Binder edits against adenosine 5'-phosphosulfate reductase

The target is adenosine 5'-phosphosulfate reductase from Flavobacteriales.

Target sequence: MENHRIQELNTTFKNYSLQEAFDHLMQLGFKNMAFSTSFGQEDQVIADVIFKNNYPIEVFTLDTGRLFEETHKVFDYTQKKYKKDIITYFPNTDAVEKLISEKGPYSFYDSVENRKECCSIRKVKPLQKALKGLDLWITGLRAAQSTARNEIEIFGYDNAFGLPKFNPLAHWDLSSIEHYLEKNRVPQNSLHQKGYVSIGCAPCTRAINEGDDIRSGRWWWEESKKECGLHLNQK

Starting minibinder sequence: SAEEALFRYAERNPYAFNALMEYLEYAREIRDGDYAEDPFFAFEYGEAEQELFAAMERDPELRELYMALQ

This is the structural model for those sequences.
């Protein structure tokens, strides 16, 4: 998709309501569209619009094998409320079995290379499979969730996976997300009600121990060449 | 101190703490390594950034901790 086409689409879509944006999207000639969900608040807004209006958009999720029980519960409730299919992509079984058998369940703590290996097996490769053959990828990304150097627009192009993206909530603020969810009684992950503001993969961090030196990076992995992420404030 | 505040925060919200630490680790690797040219590493960094900023949007305490660590 050419840059000038993306700019034209972004100008055209700038003032559409959410449903207007999806109605006009259906007229653009995309044939194989899918929405990736992790059941976050933004994703639940998009799922509500897609499911209530019966848009011909596949909805899928990646089950990394490390999701919270609460994420499975909101998945289940969403599926039951809307009576719609949500396609699940799992990691390749042989790859996961080999990874765990050879390096254990926590190899990603040991090095950046091991973290990349784990993420490749559990997330990147399943996502590649899910996106194969699509001509549009729809996400719940918002501009407020990115630095200015990677400003999110309504339409964009993903260089890692090589396809156009549609981010219908790109310019929404958090209060608009929360208002939509309340007004439309959309299911939400119960961890938000318990005060958790970010819901990621459960086993991704080491516990903090007494005596840990967070500024040196000793608490999550210790190599003499690597500095704690804390020196990022040294720009 | 920022370290004391960070320890207390991590005990209350280990998942948001994880989002902060994962982002800081990726940012360090971008600064210190040659991973900036790998499009999948760039995707993973973008995911970590998105998760952290979404959490900070919902949690002023986390945002203050992030700013103190800059």
């Amino acid at each position: 998709m050419e840059n000038h086409r993306i700019q034209e689409l972004n100008t055209t879509f700038k003032n559409y309501s959410l449903q207007e944006a999806f109605d006009h999207l259906m007229q653009l000639g995309f044939k194989n569209m899918a929405f990736s969900t992790s059941f976050g608040q933004e994703d639940q807004v998009i799922a509500d619009v897609i499911f209530k209006n019966n848009y011909p958009i596949e909805v899928f999720t990646l089950d990394t094998g490390r999701l919270f029980e609460e994420t499975h519960k909101v998945f289940d409730y969403t599926q039951k409320k809307y009576k719609k299919d949500i396609i699940t992509y799992f990691p390749n079984t042989d790859a996961v079995e080999k990874l765990i058998s050879e390096k254990g369940p926590y190899s990603f703590y040991d090095s950046v290379e091991n973290r990349k290996e784990c993420c490749s097996i559990r997330k990147v490769k399943p996502l590649q499979k899910a996106l194969k053959g699509l001509d549009l990828w729809i996400t719940g990304l918002r501009a407020a969730q990115s630095t200015a150097r990677n400003e999110i627009e309504i339409f964009g192009y993903d260089n890692a996976f090589g396809l156009p993206k549609f981010n219908p909530l790109a310019h929404w603020d958090l209060s608009s997300i929360e208002h939509y969810l309340e007004k439309n009684r959309v299911p939400q992950n119960s961890l938000h009600q318990k005060g958790y503001v970010s819901i990621g993969c459960a086993p991704c961090t080491r516990a903090i121990n007494e005596g840990d030196d967070i500024r040196s990076g000793r608490w999550w992995w210790e190599e003499s060449k690597k500095e704690c992420g804390l020196h990022l404030n040294q720009k | 101190s920022a370290e004391e505040a960070l320890f207390r925060y991590a005990e209350r919200n280990p998942y948001a703490f994880n989002a902060l630490m994962e982002y800081l680790e990726y940012a360090r690797e971008i600064r210190d390594g040659d991973y900036a040219e790998d499009p999948f590493f760039a995707f993973e960094y973008g995911e970590a950034e998105q998760e952290l900023f979404a959490a900070m949007e919902r949690d002023p305490e986390l945002r203050e901790l992030y700013m103190a660590l800059q």

All structures and changes in binding described here are computed, and none has been checked by experiment.

The first step applies A10V, M21Y and R28D to the starting design, and predicted affinity is essentially unchanged. In the binder's second helix, Tyr21 rests against the target's Trp220, which methionine only grazed, while the short Asp28 loses arginine's contact with target Glu227. Val10 finds no lasting partner. Gain and loss may cancel, and the starting design remains the template, the design on which edits are made.

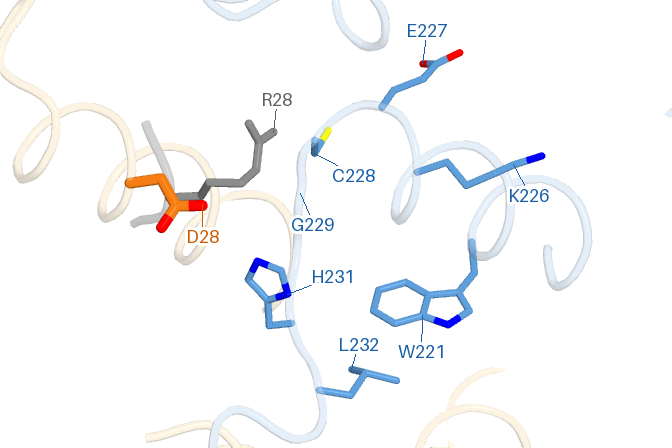
R28D near target Glu227 and Cys228, with the old side chain in gray, the new one in orange and target residues in blue. These views use one predicted model apiece and draw its polar contacts as dashes; some don't hold up in repeat predictions, and the text doesn't count them.

With A19Y, Q50R and A54S, predicted binding is stronger. Alanine at binder position 19 had no stable contact, whereas tyrosine reaches the target's Ser198 and hydrogen-bonds to its backbone. In the third helix, Arg50 and Ser54 keep their predecessors' contacts around target Gln145. The tyrosine is a plausible source of the gain, although the binder also shifts. All three edits enter the template.

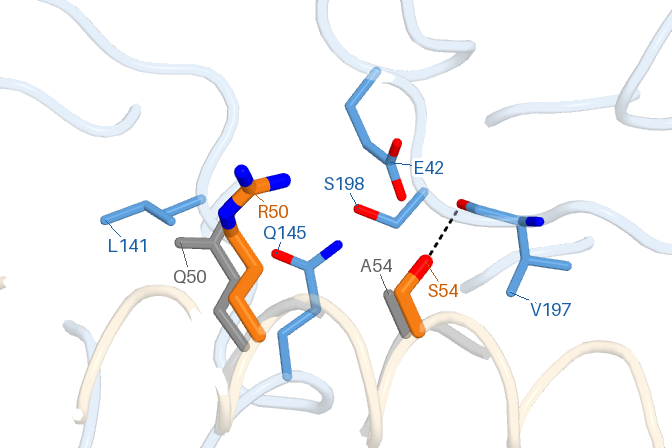
Q50R and A54S beside target Leu141 and Gln145.

The next pair, Y15I and E51D, is also expected to help. Binder Ile15 stays against the target's Phe68 and exchanges Pro203 for Tyr196. Asp51 adds a hydrogen bond to target Ser198, which glutamate merely lay against, perhaps because the shorter side chain places its carboxylate better. Both edits are carried forward.

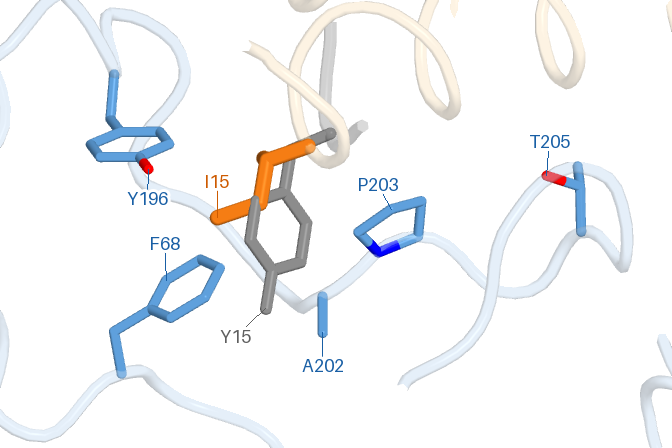
Y15I among target Phe68, Tyr196 and Pro203.

Predicted affinity falls with I15Q and R50K. The polar Gln15 loses the target's Phe68. In the template, binder Arg50 now forms a salt bridge with target Asp43 and hydrogen bonds to Gln145 and the Gly140 backbone, while lysine retains only contact with Gln145. Its single amine probably cannot replace arginine's broad guanidinium group, though either edit could be costly. The template is kept.

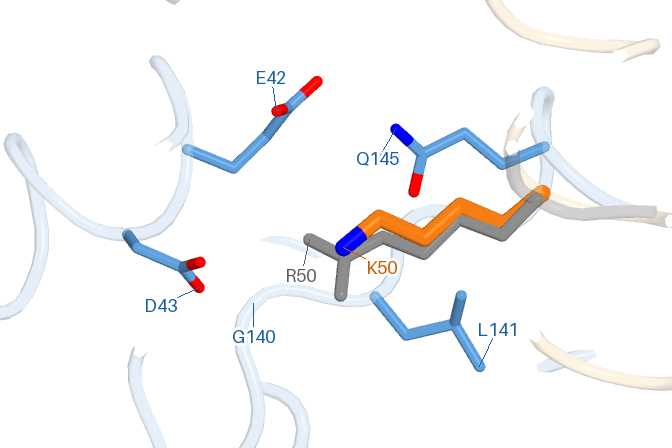
R50K near target Asp43, Gly140 and Gln145.

Combining A10N, N18Q and R50K is predicted to diminish binding sharply. Lys50 again lacks arginine's polar bonds. Binder Asn18 lay against target Pro203 and made a backbone hydrogen bond with Thr205, but the longer glutamine hardly reaches either. Asn10 gains contact with target Ile214, yet the shifted binder loses contacts along its second helix, and the edits are dropped.

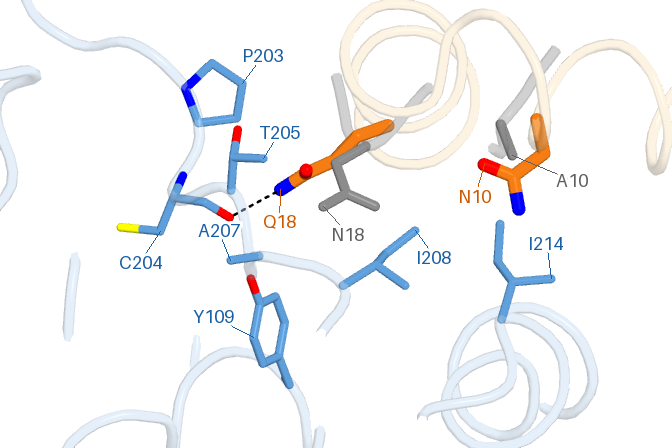
N18Q and A10N near target Pro203, Thr205 and Ile214.

F7I together with E44R is expected to hurt, and neither is retained. In the first helix, Ile7 touches the target's Ile214 in place of Trp221, giving up a pairing of aromatic residues. Binder Arg44 still meets target Cys119 but brings a positive charge close to Lys123, where it is probably repelled.

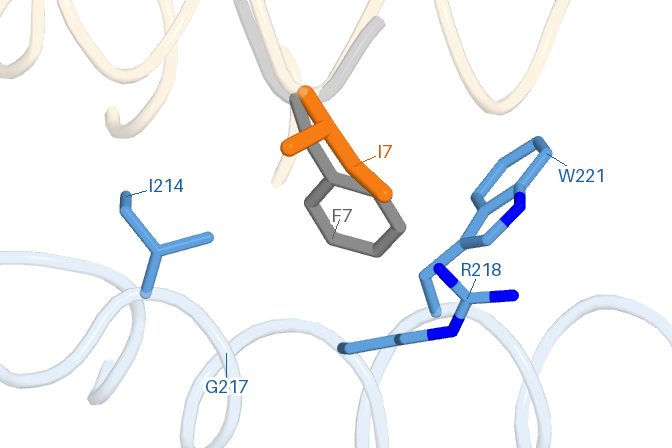
F7I near target Ile214 and Trp221.

Predicted binding is weaker with A55L and R58K, so the template stands. Leu55 improves on alanine's faint contact with target Val197. However, binder Arg58 had a hydrogen bond to target Gln41, a salt bridge to Glu42 and contacts with Leu174 and Val197, and lysine keeps only Leu174. Positive charge alone seems insufficient here.

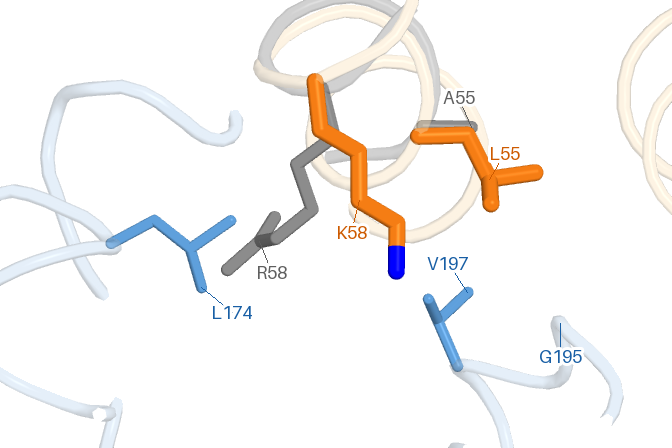
R58K and A55L near target Leu174 and Val197, with the old binder laid onto the new pose.

The step with A10V, N18Y and E49H makes predicted affinity fall steeply and is discarded. Binder Glu49 was hydrogen-bonded to the target's Thr147 and Asn150, whereas histidine bonds only to the Gln145 backbone. The bulky Tyr18 moves onto target Cys204 and Ile208 and loses the bond to Thr205. Val10 makes little contact, so the lost polar bonds are the likelier cause.

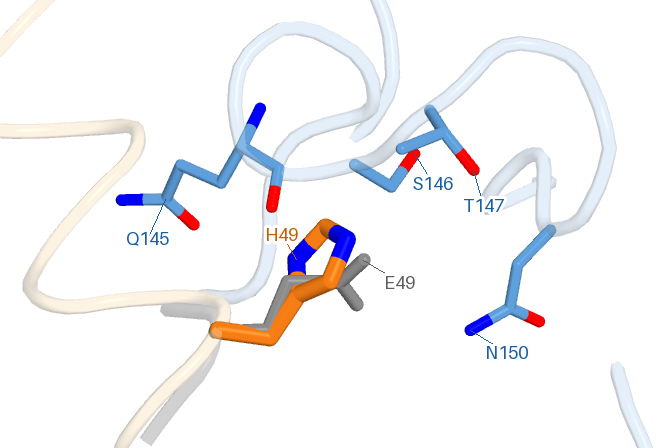
E49H beside target Gln145, Thr147 and Asn150.

E29H, R50I and R58Q are expected to hurt severely and are not adopted. No reliable bound arrangement emerges, so the new contacts are unknown. The edits remove both binder arginines discussed above, along with the Glu29 that formed salt bridges to target Arg115 and Lys116, and their separate costs cannot be assigned.

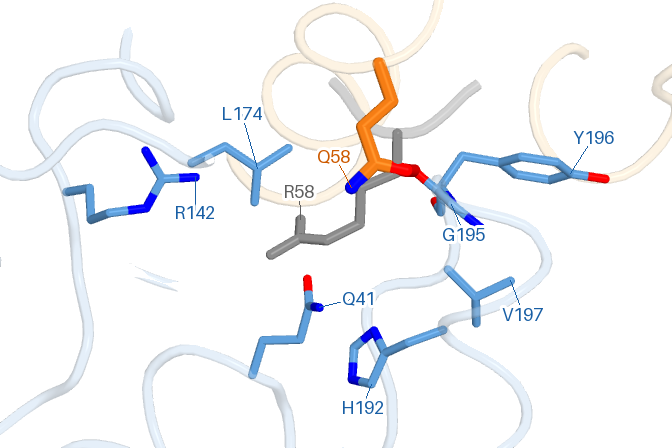
R58Q with target Gln41, Arg142, Leu174 and Val197.

E11Q and F40V leave predicted binding about level, and the template does not change. Gln11 loses contact with target Ile214. At the start of the binder's third helix, Phe40 lay against target Val124, Gln128, Ala160 and Phe161. The smaller valine keeps Val124 and settles against Lys116, Cys119 and Ser120 as the binder shifts, apparently trading one patch for another.

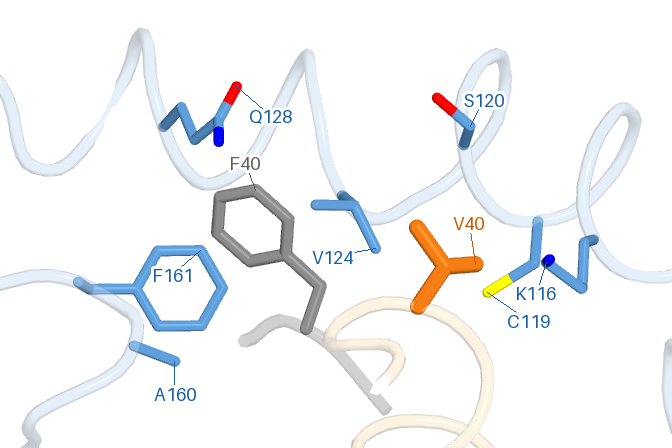
F40V with target Lys116, Cys119, Val124 and Phe161.

Introducing E22I and R58Y is predicted to diminish binding, and both are set aside. Binder Tyr58 hydrogen-bonds to target Gln41 and Glu178, but lacks arginine's salt bridge to Glu42 and contact with Val197. Ile22 moves from target Thr205 to Arg115, and binder Glu29 loses its salt bridges. Either edit may be responsible.

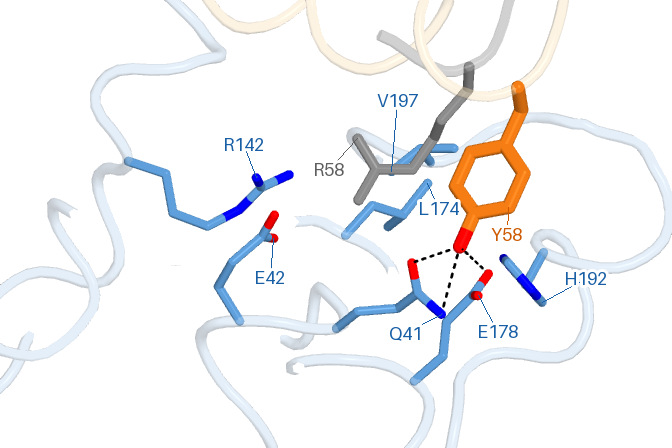
R58Y near target Gln41, Glu42 and Glu178.

With M21L, F40R and L69M, predicted affinity falls and the template is retained. Leu21 preserves contact with target Trp220, and Met69, in the fourth helix, gains Trp221 and Leu232. Arg40 touches only target Ser120 and Val124. A charged group may suit this partly nonpolar surface less well than phenylalanine or valine, though its effect is not isolated.

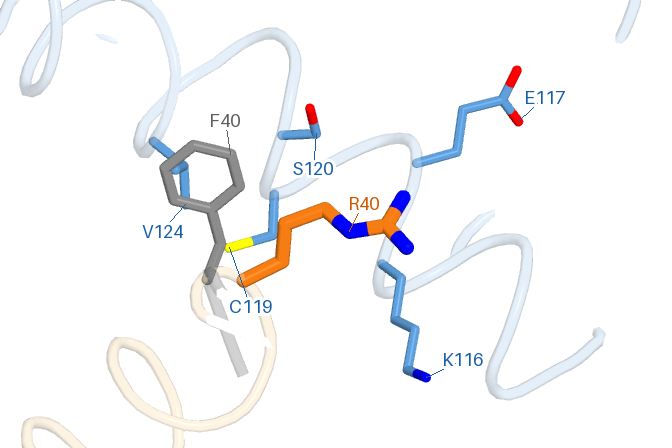
F40R near target Ser120 and Val124, with the old binder laid onto the new pose.

Predicted binding is much weaker after Y35G, R50E and D51E, which are rejected. Gly35 removes a binder loop's contact with target Lys116. Glu50 reverses the charge that paired with target Asp43 and keeps only contact with Leu141. Glu51 loses the hydrogen bond to Ser198, consistent with the earlier suggestion that aspartate fits better.

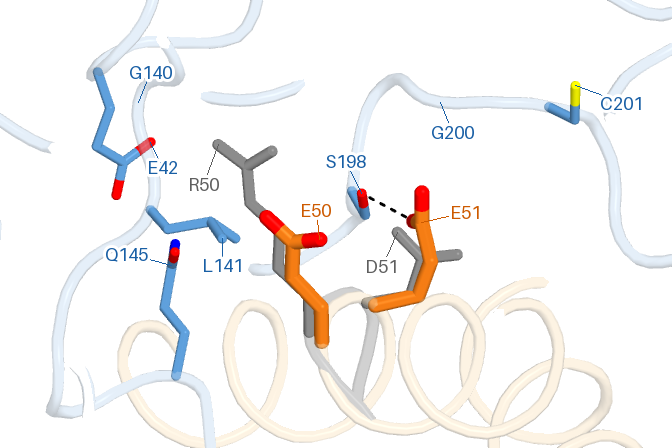
R50E and D51E near target Leu141, Gln145 and Ser198.

E3R and L6F, both in the first helix, are expected to hurt and are not kept. Arg3 gains a salt bridge with target Glu222 but sits near the like-charged Arg218, and Phe6 adds Trp220 to leucine's contact with Trp221. These local changes do not clearly explain the result, although the shifted binder loses contact with target Phe68 and a salt bridge to Lys116.

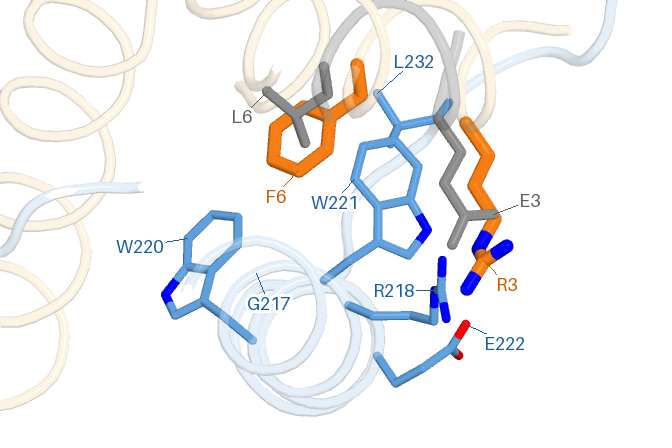
E3R and L6F near target Arg218, Trp220, Trp221 and Glu222.

R31E, F40V and E44M are predicted to boost binding greatly. Binder position 31 has no stable contact before or after. Val40 again meets the target's Lys116, Cys119 and Ser120, while Met44 extends glutamate's contact with Cys119 to Arg115 and Lys116. Unlike glutamate or arginine, methionine is uncharged, and it may fit well along the hydrocarbon stems of these basic residues. As the binder shifts, its Asn18 gains hydrogen bonds to target Thr205 and Ala207, while its Glu29 loses its salt bridges. F40V brought no gain alongside E11Q, which points to Met44 or the combination without proving either. This design becomes the template.

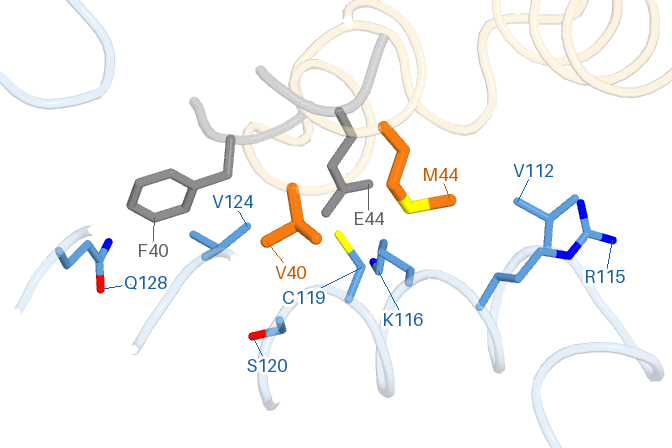
F40V and E44M against target Arg115, Lys116, Cys119 and Ser120.

Predicted affinity falls markedly with E25S, F43V and E57Q, and the template is unchanged. Ser25 and Gln57 give up salt bridges to the target's Arg115 and Arg142, respectively, though Gln57 still hydrogen-bonds to Arg142. Val43 no longer reaches target Lys123 and Leu127 as phenylalanine did, and binder Asn18 loses its bonds to Thr205. Lost charge pairing and thinner packing probably both contribute.

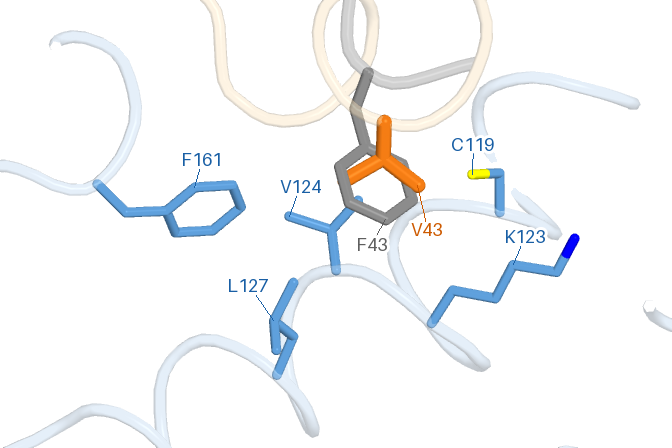
F43V among target Cys119, Lys123, Val124, Leu127 and Phe161.

The best design therefore carries Y15I, A19Y, R31E, F40V, E44M, Q50R, E51D and A54S. Its interface is modelled with confidence, and its predicted binding is far stronger than that of the starting design.

Final sequence: SAEEALFRYAERNPIAFNYLMEYLEYAREIEDGDYAEDPVFAFMYGEAERDLFSAMERDPELRELYMALQ

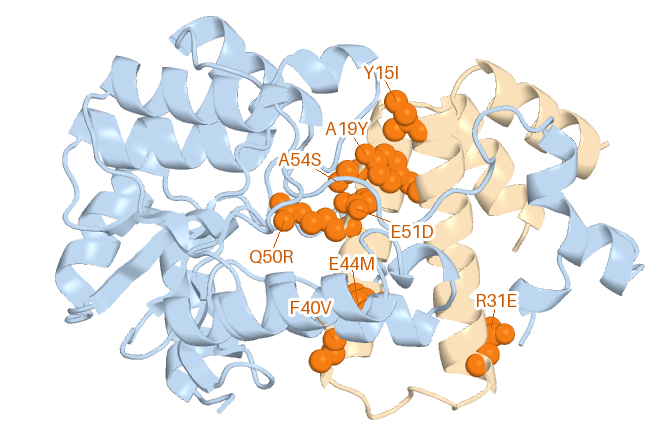
The final complex, with the target in pale blue, the binder in pale orange and side chains that differ from the start as orange spheres.

The predictions favor a binder whose third helix combines nonpolar packing with well-placed polar groups, although the edits came in sets and individual roles are inferred. Binder Val40, Phe43 and Met44 cover the target helix from Arg115 to Leu127. Glu49 and Arg50 bond to the target loop from Gly140 to Asn150, and Arg58 reaches target Gln41. The target's Val197 and Ser198 suit binder Tyr19 and the short Asp51, while its Thr205 suits the compact amide of Asn18. Acidic side chains at binder positions 25 and 57 pair with target Arg115 and Arg142. The predictions argue against replacing arginine at binder position 50 or 58, even with lysine, and against placing arginine at 40 or 44, enlarging Asn18, shrinking Phe43 or removing the acids at 25, 49 and 57.